Notes on an antibody Fv against a DUF4288 domain-containing protein

The target is a bacterial DUF4288 domain-containing protein; the sequence used here may be one domain of it. The binder is an antibody Fv, with its heavy chain called HC and its light chain LC. Every structure described here is modelled and every effect on binding is computed; none of it has been measured in an experiment.

Target sequence: MQQNFYIAVLLYESAADAQDYQPLYEECFILVKAATREEAEKQAIAYAGQPYSYTNEYGEKITWSLKRIVDINKVLDDQLNGVSELYARHFRNYAAYRLFEPHLDGSL

Starting design, HC then LC: VH: EVQLVESGGGLVQPGGSLRLSCATSGFTIKENFMSWVRQAPGKGLVWIGEVIPNDNRTNYTPSLKDQFTISRDNAKNTLYLQMNSLRAEDTAVYYCTRALGGKRGGSPGFFDYWGQGTLVTVSS VL: DIQMTQSPSSLSASVGDRVTITCRASQDINSYLNWYQQKPGKAPKLLIYYASKLESGVPSRFSGSGSGTDFTFTISSLQPEDIATYYCQQYFSLPTTFGQGTKLEIK

The predicted pose of the binder on its target:
């Protein structure tokens, strides 16, 4: 079975036992070598593993867990040499994107 | 092709010891979470413990920790279960499993490859 | 430790029936739950992981749903080869634990 490269986009969510805790989110892009999209998804979920917990500076127990696999996209190149496009997506709402992206003076 | 083959089961007297082996092929045991799971006759599945990738550290079901020791020989691609002070309730089929997973959350949880199991009978 | 309770413990159904098995966790495990099939004399086989994701090669009549504490496993149209015992497993925390099993028989 031929192996392909995939980019999986994982979204993690934090939680705490504090009443007014605001969740923090982490978007993680991982490269996965797999024969199919389904196998890449399985590898991505396994990579996330079980939830991770720690105590923050305020004494709150923070737990990070996988919220969802946002996307899994096949990389067109079967060899990663020099410049390779790994991930691309389209959207129409630039104003929303600017508000999201800190490098465009956004803040989420 | 991924294969796991348990061996070393048999009849043992109460209080005795036994070492089970799990020969693996088709993957590098050092780089994977490996677990032992047992099943008493007519009963459900009980996770015994695991060994961590690239590491000699192990985790166990707390009630079994003092009785069982999991180890591996990376050169032989073989997982071991040392069982001590055996009692009748330790009679079970013992399975070797591989868990596909990563580093972020620790133990990965998916047991996607299982051996055929080896029967251990603890009886007078 | 997280306790996993399956219902029913056993069940009989006819070929073509919709079969539902439930699994309850003693605490919130998010979606960190797997389902296994074990045929007599064989090792368990992973069917569903992460509550609802179908393992490769598993027929589409099998499905899983739920999150938090209550989970459901469904066979949409029972086939003769589905005679087995089914187990849920949480992997939210160590030690990973299994439900007591549900034995499925054909009438």
């Amino acid at each position: 079975m031929q192996q392909n490269f995939y980019i999986a986009v994982l979204l993690y969510e934090s939680a705490a036992d504090a009443q007014d805790y605001q969740p923090l989110y982490e978007e993680c892009f991982i490269l996965v070598k797999a024969a199919t999209r389904e196998e890449a998804e399985k590898q991505a979920i396994a990579y996330a593993g079980q939830p991770y917990s720690y105590t923050n500076e305020y004494g709150e127990k923070i737990t990070w867990s996988l919220k969802r696999i946002v996307d899994i996209n096949k990389v067109l190149d079967d060899q990663l040499n020099g410049v390779s496009e790994l991930y691309a997506r389209h959207f129409r709402n630039y104003a929303a994107y600017r508000l999201f992206e800190p490098h465009l003076d956004g803040s989420l | 092709e991924v294969q796991l083959v348990e061996s070393g089961g048999g009849l043992v007297q109460p209080g005795g010891s036994l070492r089970l082996s799990c020969a693996t092929s088709g993957f590098t045991i050092k780089e994977n979470f490996m677990s032992w799971v047992r099943q008493a006759p007519g009963k459900g599945l009980v996770w015994i413990g695991e060994v961590i990738p690239n590491d000699n550290r192990t985790n166990y079901t707390p009630s079994l920790k003092d009785q069982f020791t999991i180890s591996r020989d990376n050169a032989k691609n073989t997982l071991y279960l040392q069982m001590n002070s055996l009692r009748a309730e330790d009679t079970a089929v013992y399975y070797c499993t591989r868990a596909l997973g990563g580093k972020r959350g620790g133990s990965p949880g998916f047991f996607d490859y299982w051996g055929q199991g080896t029967l251990v009978t603890v009886s007078s | 430790d997280i306790q996993m309770t399956q219902s029913p413990s056993s069940l009989s159904a006819s070929v073509g029936d919709r079969v539902t098995i439930t699994c309850r966790a003693s605490q919130d495990i998010n979606s960190y739950l797997n389902w296994y099939q074990q045929k007599p004399g064989k090792a368990p086989k992973l069917l569903i992981y992460y509550a609802s994701k179908l393992e490769s090669g598993v027929p589409s009549r099998f499905s899983g749903s739920g999150s938090g504490t209550d989970f459901t496993f469904t066979i949409s149209s029972l086939q003769p080869e589905d005679i087995a015992t089914y187990y849920c497993q949480q992997y939210f925390s160590l030690p990973t634990t299994f439900g007591q099993g549900t034995k499925l028989e054909i009438k």

Residue numbers simply count along each chain, so they do not follow an antibody numbering scheme.

The starting design sits on a target helix that includes Glu38, Glu39, Glu41, Lys42, Gln43, Ile45, Ala46 and Tyr47, on the loop that follows it (Gly49, Gln50, Pro51), and on nearby strand residues. The third heavy-chain loop supplies most of the HC contacts. HC Leu100 and HC Phe110 rest on target Ala46, with HC Phe110 also covering target Lys42 and Ile45. HC Arg104 pairs with target Glu26, and HC Asp112 with target Lys42.

The light chain covers the other side. LC Tyr49 and LC Tyr50 lie against target Ile45, LC Tyr32 and LC Phe92 meet target Pro51, and two charged residues find opposite partners: LC Lys53 with target Glu41, and LC Glu55 with target Lys42. The site is therefore mixed, with a small greasy patch bordered by charges. Each step below is compared with the baseline, meaning the best design so far.

Step 1 is the edit LC p.Tyr91Thr. In the baseline, LC Tyr91 makes only faint contact with target Ile45, Gly49 and Gln50. LC p.Tyr91Thr is predicted to be binding-neutral, and the baseline stays as it was. The threonine grazes target Gln50 alone, while HC Gly106 gains a backbone-to-backbone hydrogen bond with that same residue. The tyrosine's contacts were slight, so there was probably little to lose.

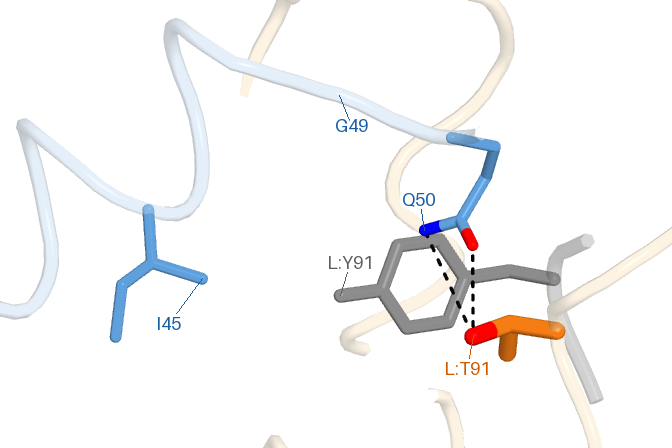
LC p.Tyr91Thr beside target Ile45, Gly49 and Gln50, with the old side chain in gray, the new one in orange and target residues in blue. Only one of the repeated predictions is pictured each time, with dashes for its possible hydrogen bonds; some don't hold up in repeat predictions, and the text doesn't count them.

Step 2 joins HC p.Asp112Tyr + LC p.Tyr49His. HC Asp112 forms a salt bridge with target Lys42, and LC Tyr49 lies over target Lys42 and Ile45. The double variant's predicted binding to the target falls far below the baseline, which is kept. Neither new side chain can be placed reliably, so the details stay open. One likely factor is that tyrosine brings no negative charge to answer target Lys42, but the two edits are not separated.

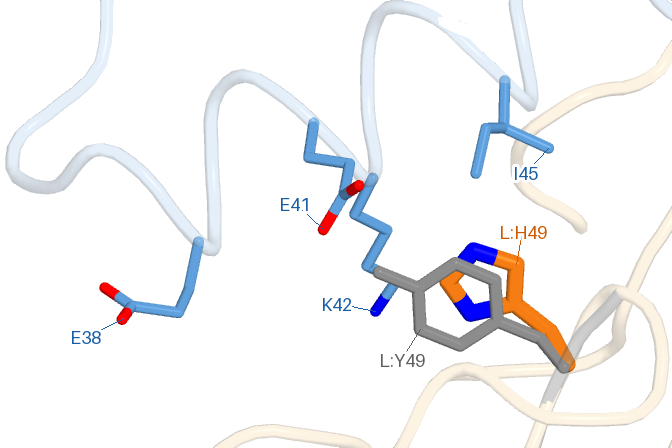
LC p.Tyr49His laid onto the earlier design's pose, with target Glu38, Glu41, Lys42 and Ile45.

Step 3 is HC p.Gly102Arg. HC Gly102 has no side chain and just brushes target Ala46 and Tyr47. If the binder is given this edit, it will likely bind the target worse, so the baseline does not change. The model offers no trustworthy position for the arginine. A long, charged side chain is probably hard to fit where glycine left the space empty.

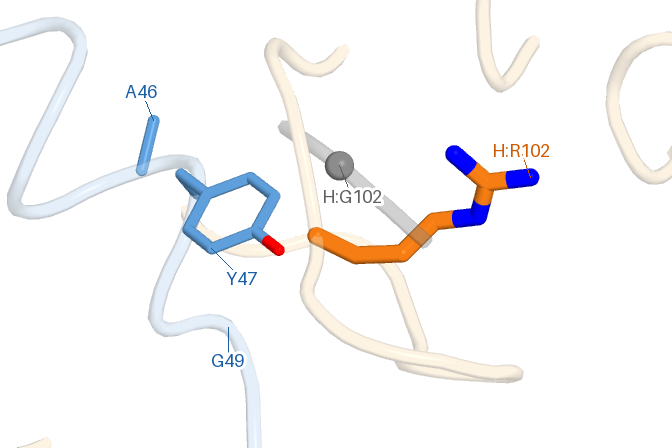
HC p.Gly102Arg near target Ala46, Tyr47 and Gly49.

Step 4 is HC p.Arg104Met. HC Arg104 lies against target Tyr12 and forms a salt bridge with target Glu26. As a variant of the baseline, this is predicted to be an equally effective binder of the target, and the baseline is retained. Methionine gives up the charge pair and rests on target Tyr52 instead. The new hydrophobic contact may make up for the lost one.

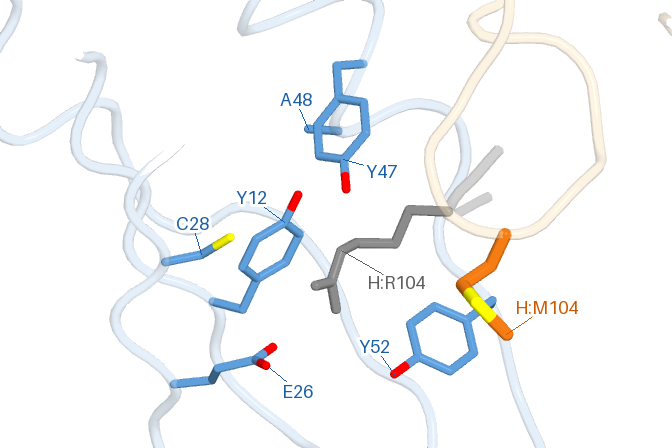
HC p.Arg104Met with target Tyr12, Glu26, Cys28, Tyr47, Ala48 and Tyr52.

Step 5 combines HC p.Gly101Asp + LC p.Phe92Met. HC Gly101 makes marginal contact with target Ala46 and Tyr47, while LC Phe92 sits against target Pro51. The paired change is predicted to hurt binding, and the baseline stands. Neither replacement has a dependable modelled position, so the contacts do not show which edit matters more, or why.

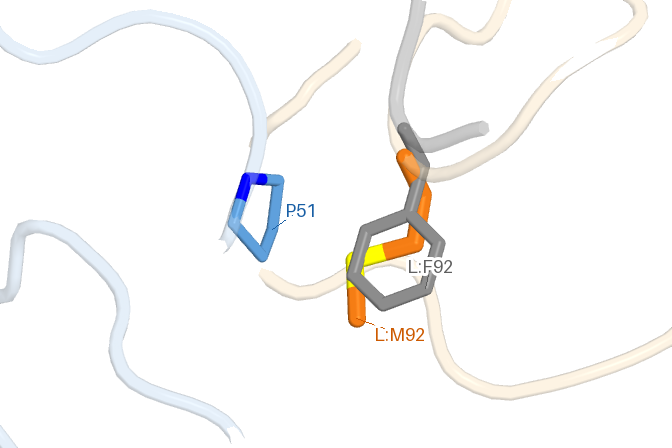
LC p.Phe92Met beside target Pro51.

Step 6 brings three light-chain edits together: LC p.Tyr50Glu + LC p.Phe92Tyr + LC p.Leu94Tyr. LC Tyr50 covers target Ile45 and Leu66 and its side chain hydrogen-bonds to the backbone of Leu66. LC Phe92 sits on target Pro51, and LC Leu94 only skims target Gln50. The binder carrying all three is predicted to underperform the baseline, which is carried forward unchanged. None of the new side chains is placed with confidence. A charged glutamate is a poor match for the greasy surface of target Ile45 and Leu66, which may contribute, though the other two edits could too.

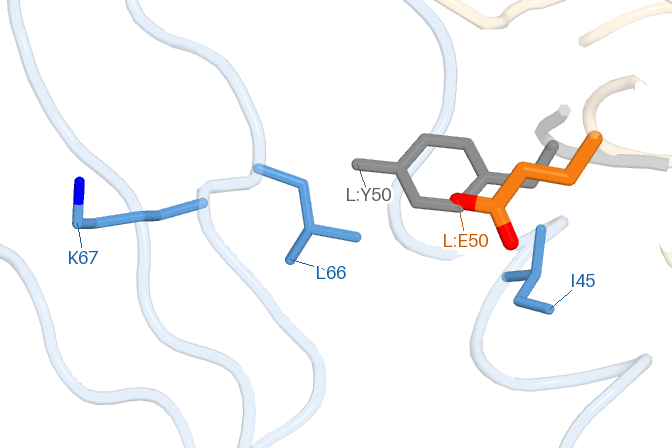
LC p.Tyr50Glu near target Ile45, Leu66 and Lys67.

Step 7 returns to the position of step 1 with LC p.Tyr91Trp. The old tyrosine still has only its faint contacts with target Ile45, Gly49 and Gln50. LC p.Tyr91Trp is a predicted gain for binding, and the edited design becomes the new baseline. Tryptophan now makes firm contact with all three residues. HC Gly106 also gains a backbone-to-backbone hydrogen bond with target Gln50, while LC Asn30 loses its hydrogen bond to target Ser65 and LC Lys53 its packing against target Ile45. The larger aromatic surface probably outweighs those losses.

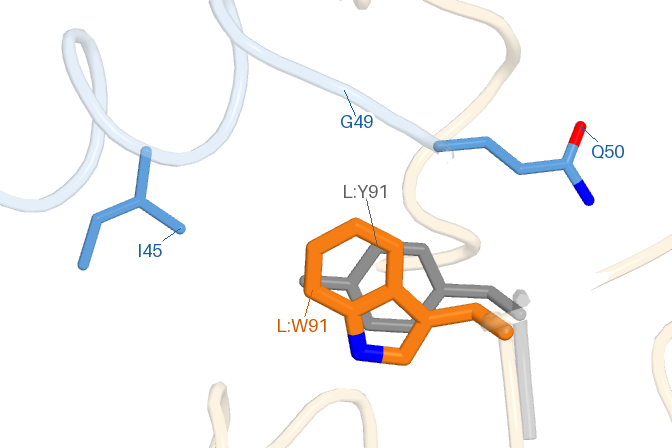
LC p.Tyr91Trp against target Ile45, Gly49 and Gln50.

Step 8 is HC p.Gly102His, at the glycine that grazes target Ala46 and Tyr47. The variant's predicted binding to the target underperforms the baseline, which stays in place. The histidine touches the same two residues just as lightly. Around it, HC Gly105 and HC Gly106 lose backbone hydrogen bonds to target Ala48 and Gln50, and HC Pro108 leaves target Ala46. As with arginine here, the added bulk may disturb how the loop settles.

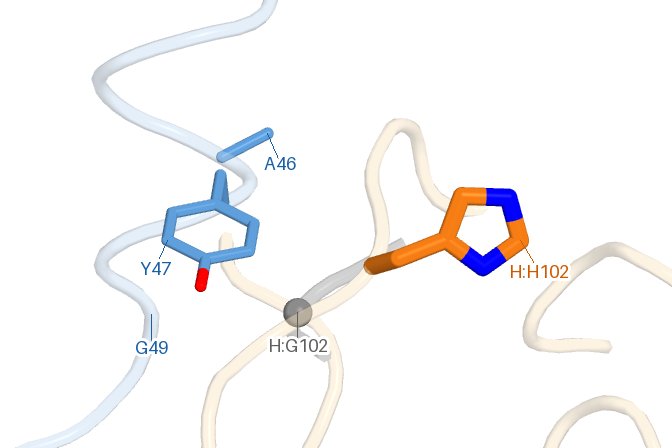
HC p.Gly102His near target Ala46, Tyr47 and Gly49.

Step 9 joins HC p.Gly105Thr + HC p.Asp112Glu. HC Gly105 shares a backbone-to-backbone hydrogen bond with target Ala48, and in the current baseline HC Asp112 only grazes target Lys42. If the binder is given both edits, it will likely bind the target better, and this pair defines the new baseline. HC Thr105 hydrogen-bonds to target Gln50 and rests on Gln50 and Tyr52. HC Glu112 packs against target Lys42 and forms a salt bridge with it, despite having target Glu39, of like charge, close by. The longer acid may reach the lysine more easily, but the gain belongs to the pair.

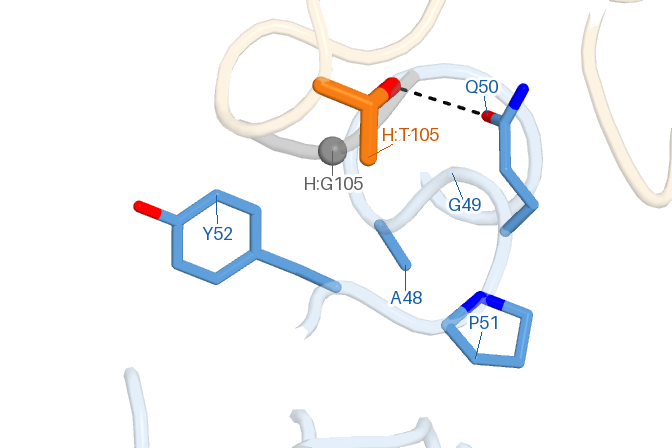
HC p.Gly105Thr with target Ala48, Gly49, Gln50, Pro51 and Tyr52.

Step 10 combines HC p.Thr105Gly + HC p.Gly109Ile + HC p.Glu112Asp, undoing both edits of step 9 and adding a third. HC Thr105 and HC Glu112 have the contacts just described; HC Gly109 has no steady contact with the target. As a variant of the baseline, this is predicted to be a weaker binder of the target, so the baseline holds. HC Ile109 does reach target Ala46 and Gly49, but HC Gly105 and HC Asp112 are back to marginal contact. Losing the threonine's hydrogen bond and the glutamate's salt bridge probably costs more than isoleucine adds.

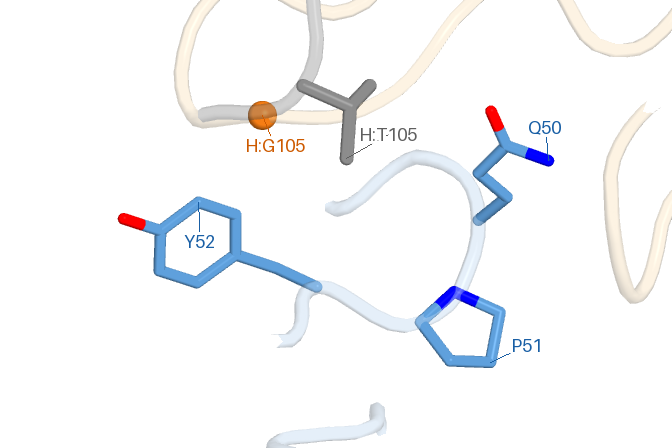
HC p.Thr105Gly with target Gln50, Pro51 and Tyr52.

Step 11 joins HC p.Thr105Gln + LC p.Trp91Phe + LC p.Phe92Met. HC Thr105 bonds to target Gln50 and also touches Tyr52, LC Trp91 covers target Ile45 and Gly49, and LC Phe92 meets target Pro51. The triple change is predicted to hurt binding badly, and the baseline is kept. HC Gln105 keeps only target Tyr52, LC Phe91 merely grazes target Gln50, and LC Met92 still meets Pro51. The smaller ring at LC 91 covers less of the target, a plausible part of a loss that all three edits share.

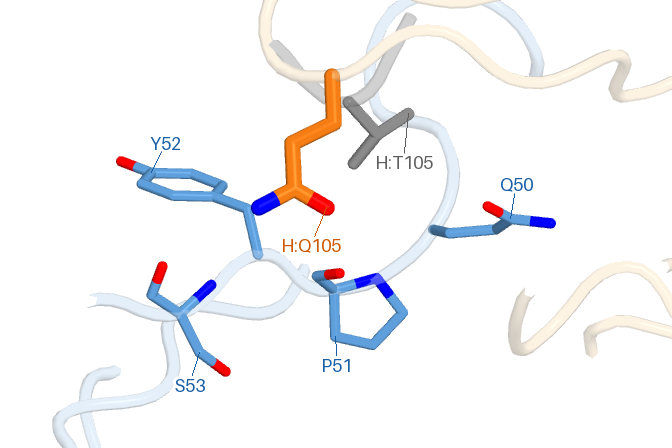
HC p.Thr105Gln with target Gln50, Pro51, Tyr52 and Ser53.

Step 12 pairs HC p.Gly101Met + LC p.Tyr32Asn. HC Gly101 barely meets target Ala46 and Tyr47. LC Tyr32 lies over target Gly49, Gln50 and Pro51 and hydrogen-bonds to the backbone of Gly49. The binder carrying both edits is predicted to underperform the baseline, which remains. LC Asn32 keeps the hydrogen bond but not the packing, and HC Arg104 loses target Tyr12. New contacts appear as well, including a salt bridge from HC Lys103 to target Glu26. Asparagine's lack of an aromatic ring may explain some of the loss; the part played by HC Met101 is unclear.

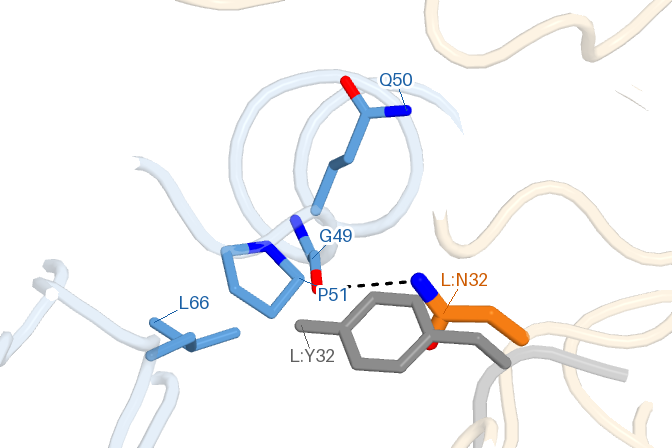
LC p.Tyr32Asn with target Gly49, Gln50, Pro51 and Leu66.

Step 13 combines HC p.Ser107Arg + LC p.Tyr32Arg + LC p.Tyr50Phe. HC Ser107 hydrogen-bonds to target Gln50, LC Tyr32 has the contacts given in step 12, and LC Tyr50 lies on target Ile45. Together these edits are a predicted loss for binding, and the baseline is unchanged. HC Arg107 packs on target Gln50 and bonds to the backbone of Pro51, while LC Phe50 still covers Ile45. LC Arg32 keeps Gly49 but no longer covers Gln50 or Pro51, so the missing aromatic surface is again a possible cause.

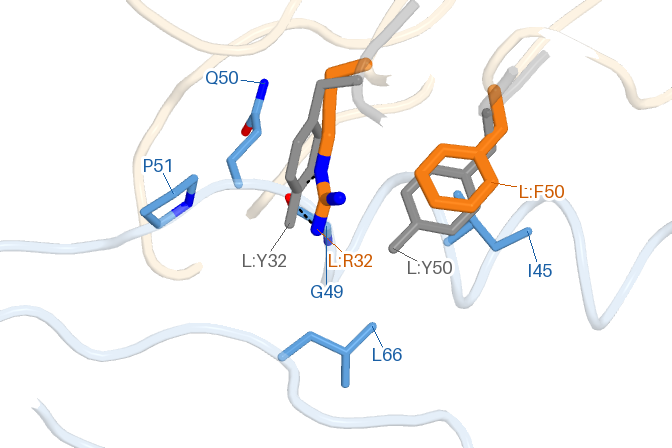
LC p.Tyr32Arg and LC p.Tyr50Phe with target Ile45, Gly49, Gln50, Pro51 and Leu66.

Step 14 joins HC p.Lys30Ser + HC p.Gly106Pro, at two positions without steady target contact. The variant's predicted binding to the target falls below that of the baseline, which is retained. The new residues do not touch the target either. The one visible change is that HC Thr105 loses its hydrogen bond to target Gln50, which does not establish the cause.

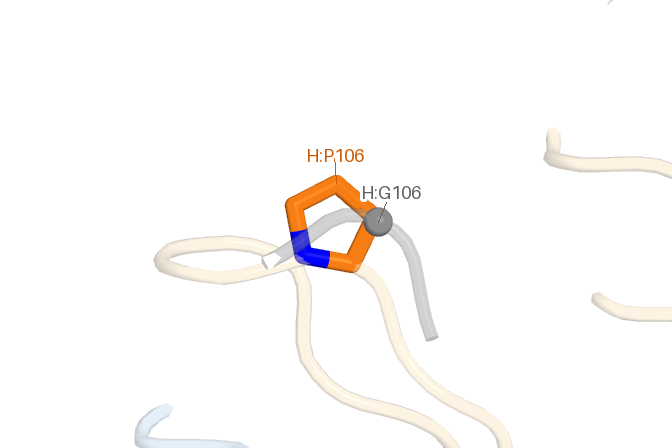
HC p.Gly106Pro, with no target residue close enough to be drawn.

Step 15 is HC p.Glu31Asp, in the first heavy-chain loop and away from the target. If the binder is given this edit, it will likely bind the target no differently, and the baseline stays. Aspartate keeps the negative charge and, like glutamate, makes no steady contact.

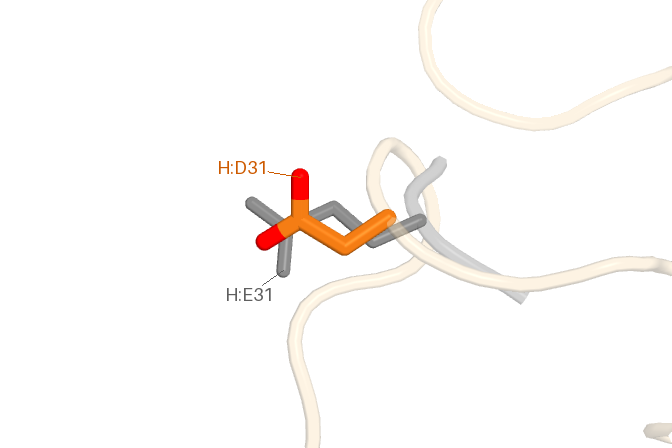
HC p.Glu31Asp, with no target residue close enough to be drawn.

Step 16 combines HC p.Glu31Asp + HC p.Gly106Pro + HC p.Gly109Val. None of the three original residues has steady contact with the target. As a variant of the baseline, this is predicted to be a stronger binder of the target, and it becomes the new baseline. HC Val109 now rests on target Ala46, a sensible match between two small hydrophobic side chains. Meanwhile HC Thr105 loses its hydrogen bond to target Gln50 and its contact with Tyr52, and LC Tyr32 loses its hydrogen bond to Gly49. Valine's contact may help, but the gain belongs to the combination.

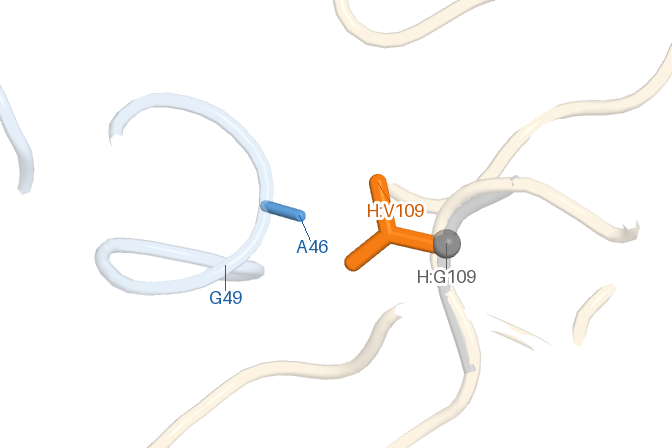
HC p.Gly109Val near target Ala46 and Gly49.

Step 17 pairs HC p.Lys30Ser + HC p.Pro108Ser, where neither original residue has steady target contact. The change is predicted to be neutral for binding, so the baseline is kept. Both serines also stay clear of the target, and LC Glu55 gains some packing against target Lys42. With no direct contact lost, a flat result is unsurprising.

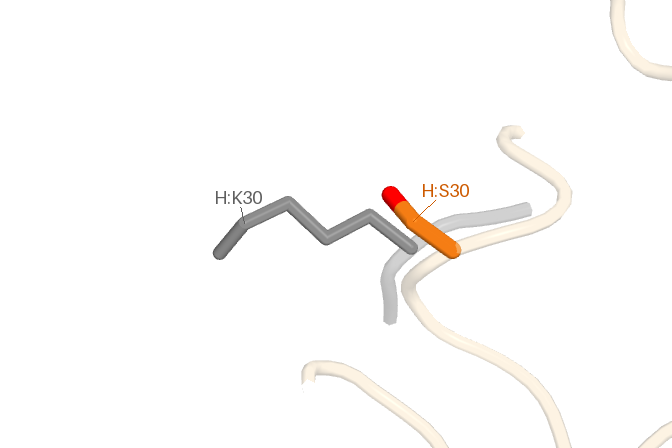
HC p.Lys30Ser, with no target residue close enough to be drawn.

Step 18 joins HC p.Phe110Asp + LC p.Leu94Asn. HC Phe110 covers target Lys42, Ile45 and Ala46, while LC Leu94 only brushes target Gln50. The binder carrying both edits is predicted to underperform the baseline, which stands. HC Asp110 keeps target Lys42 but loses Ile45 and Ala46, and LC Asn94 gains a hydrogen bond to Gln50. Losing the hydrophobic cover probably outweighs that new bond.

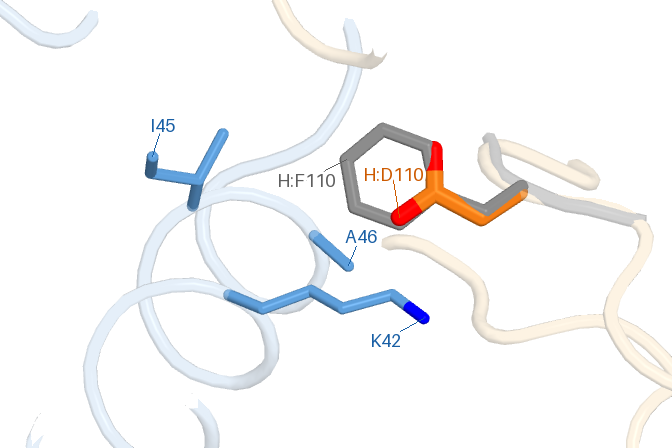
HC p.Phe110Asp with target Lys42, Ile45 and Ala46.

The overall best is the design from step 16, predicted to bind far better than the starting one. It carries HC p.Glu31Asp + HC p.Gly105Thr + HC p.Gly106Pro + HC p.Gly109Val + HC p.Asp112Glu + LC p.Tyr91Trp.

Final design, HC then LC: VH: EVQLVESGGGLVQPGGSLRLSCATSGFTIKDNFMSWVRQAPGKGLVWIGEVIPNDNRTNYTPSLKDQFTISRDNAKNTLYLQMNSLRAEDTAVYYCTRALGGKRTPSPVFFEYWGQGTLVTVSS VL: DIQMTQSPSSLSASVGDRVTITCRASQDINSYLNWYQQKPGKAPKLLIYYASKLESGVPSRFSGSGSGTDFTFTISSLQPEDIATYYCQQWFSLPTTFGQGTKLEIK

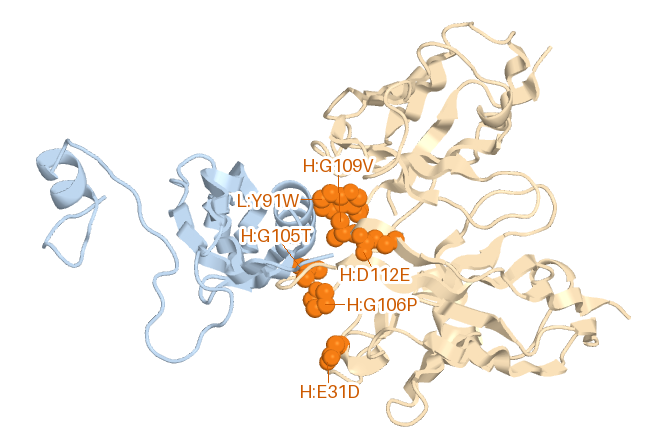
The whole final complex, with the target in pale blue, the binder in pale orange and the side chains that differ from the start as orange spheres.

What this target wants, as far as the predictions go, is hydrophobic cover over Ile45 and Ala46, with an acid facing Lys42. They favor a large aromatic at LC 91, where tryptophan helps on its own and threonine merely matches tyrosine. They also favor keeping phenylalanine at HC 110 and tyrosine at LC 32, although the replacements there were tried only alongside other edits. At HC 112 they favor an acid, preferably glutamate, and at HC 105 threonine; those two gains came together and remain unseparated.

Glycine is the clear preference at HC 102, since arginine and histidine each lose there alone. HC 104 is more tolerant: arginine with its salt bridge and methionine without it come out about even. Valine at HC 109 looks useful against target Ala46, but it was tested only in company, and proline at HC 106 appears in both a losing and a winning combination. The main things to avoid are bulk at HC 102 and, with less certainty, charge in place of the aromatics that cover the greasy patch. Contacts alone are not a reliable guide, since several losing variants also gained new ones.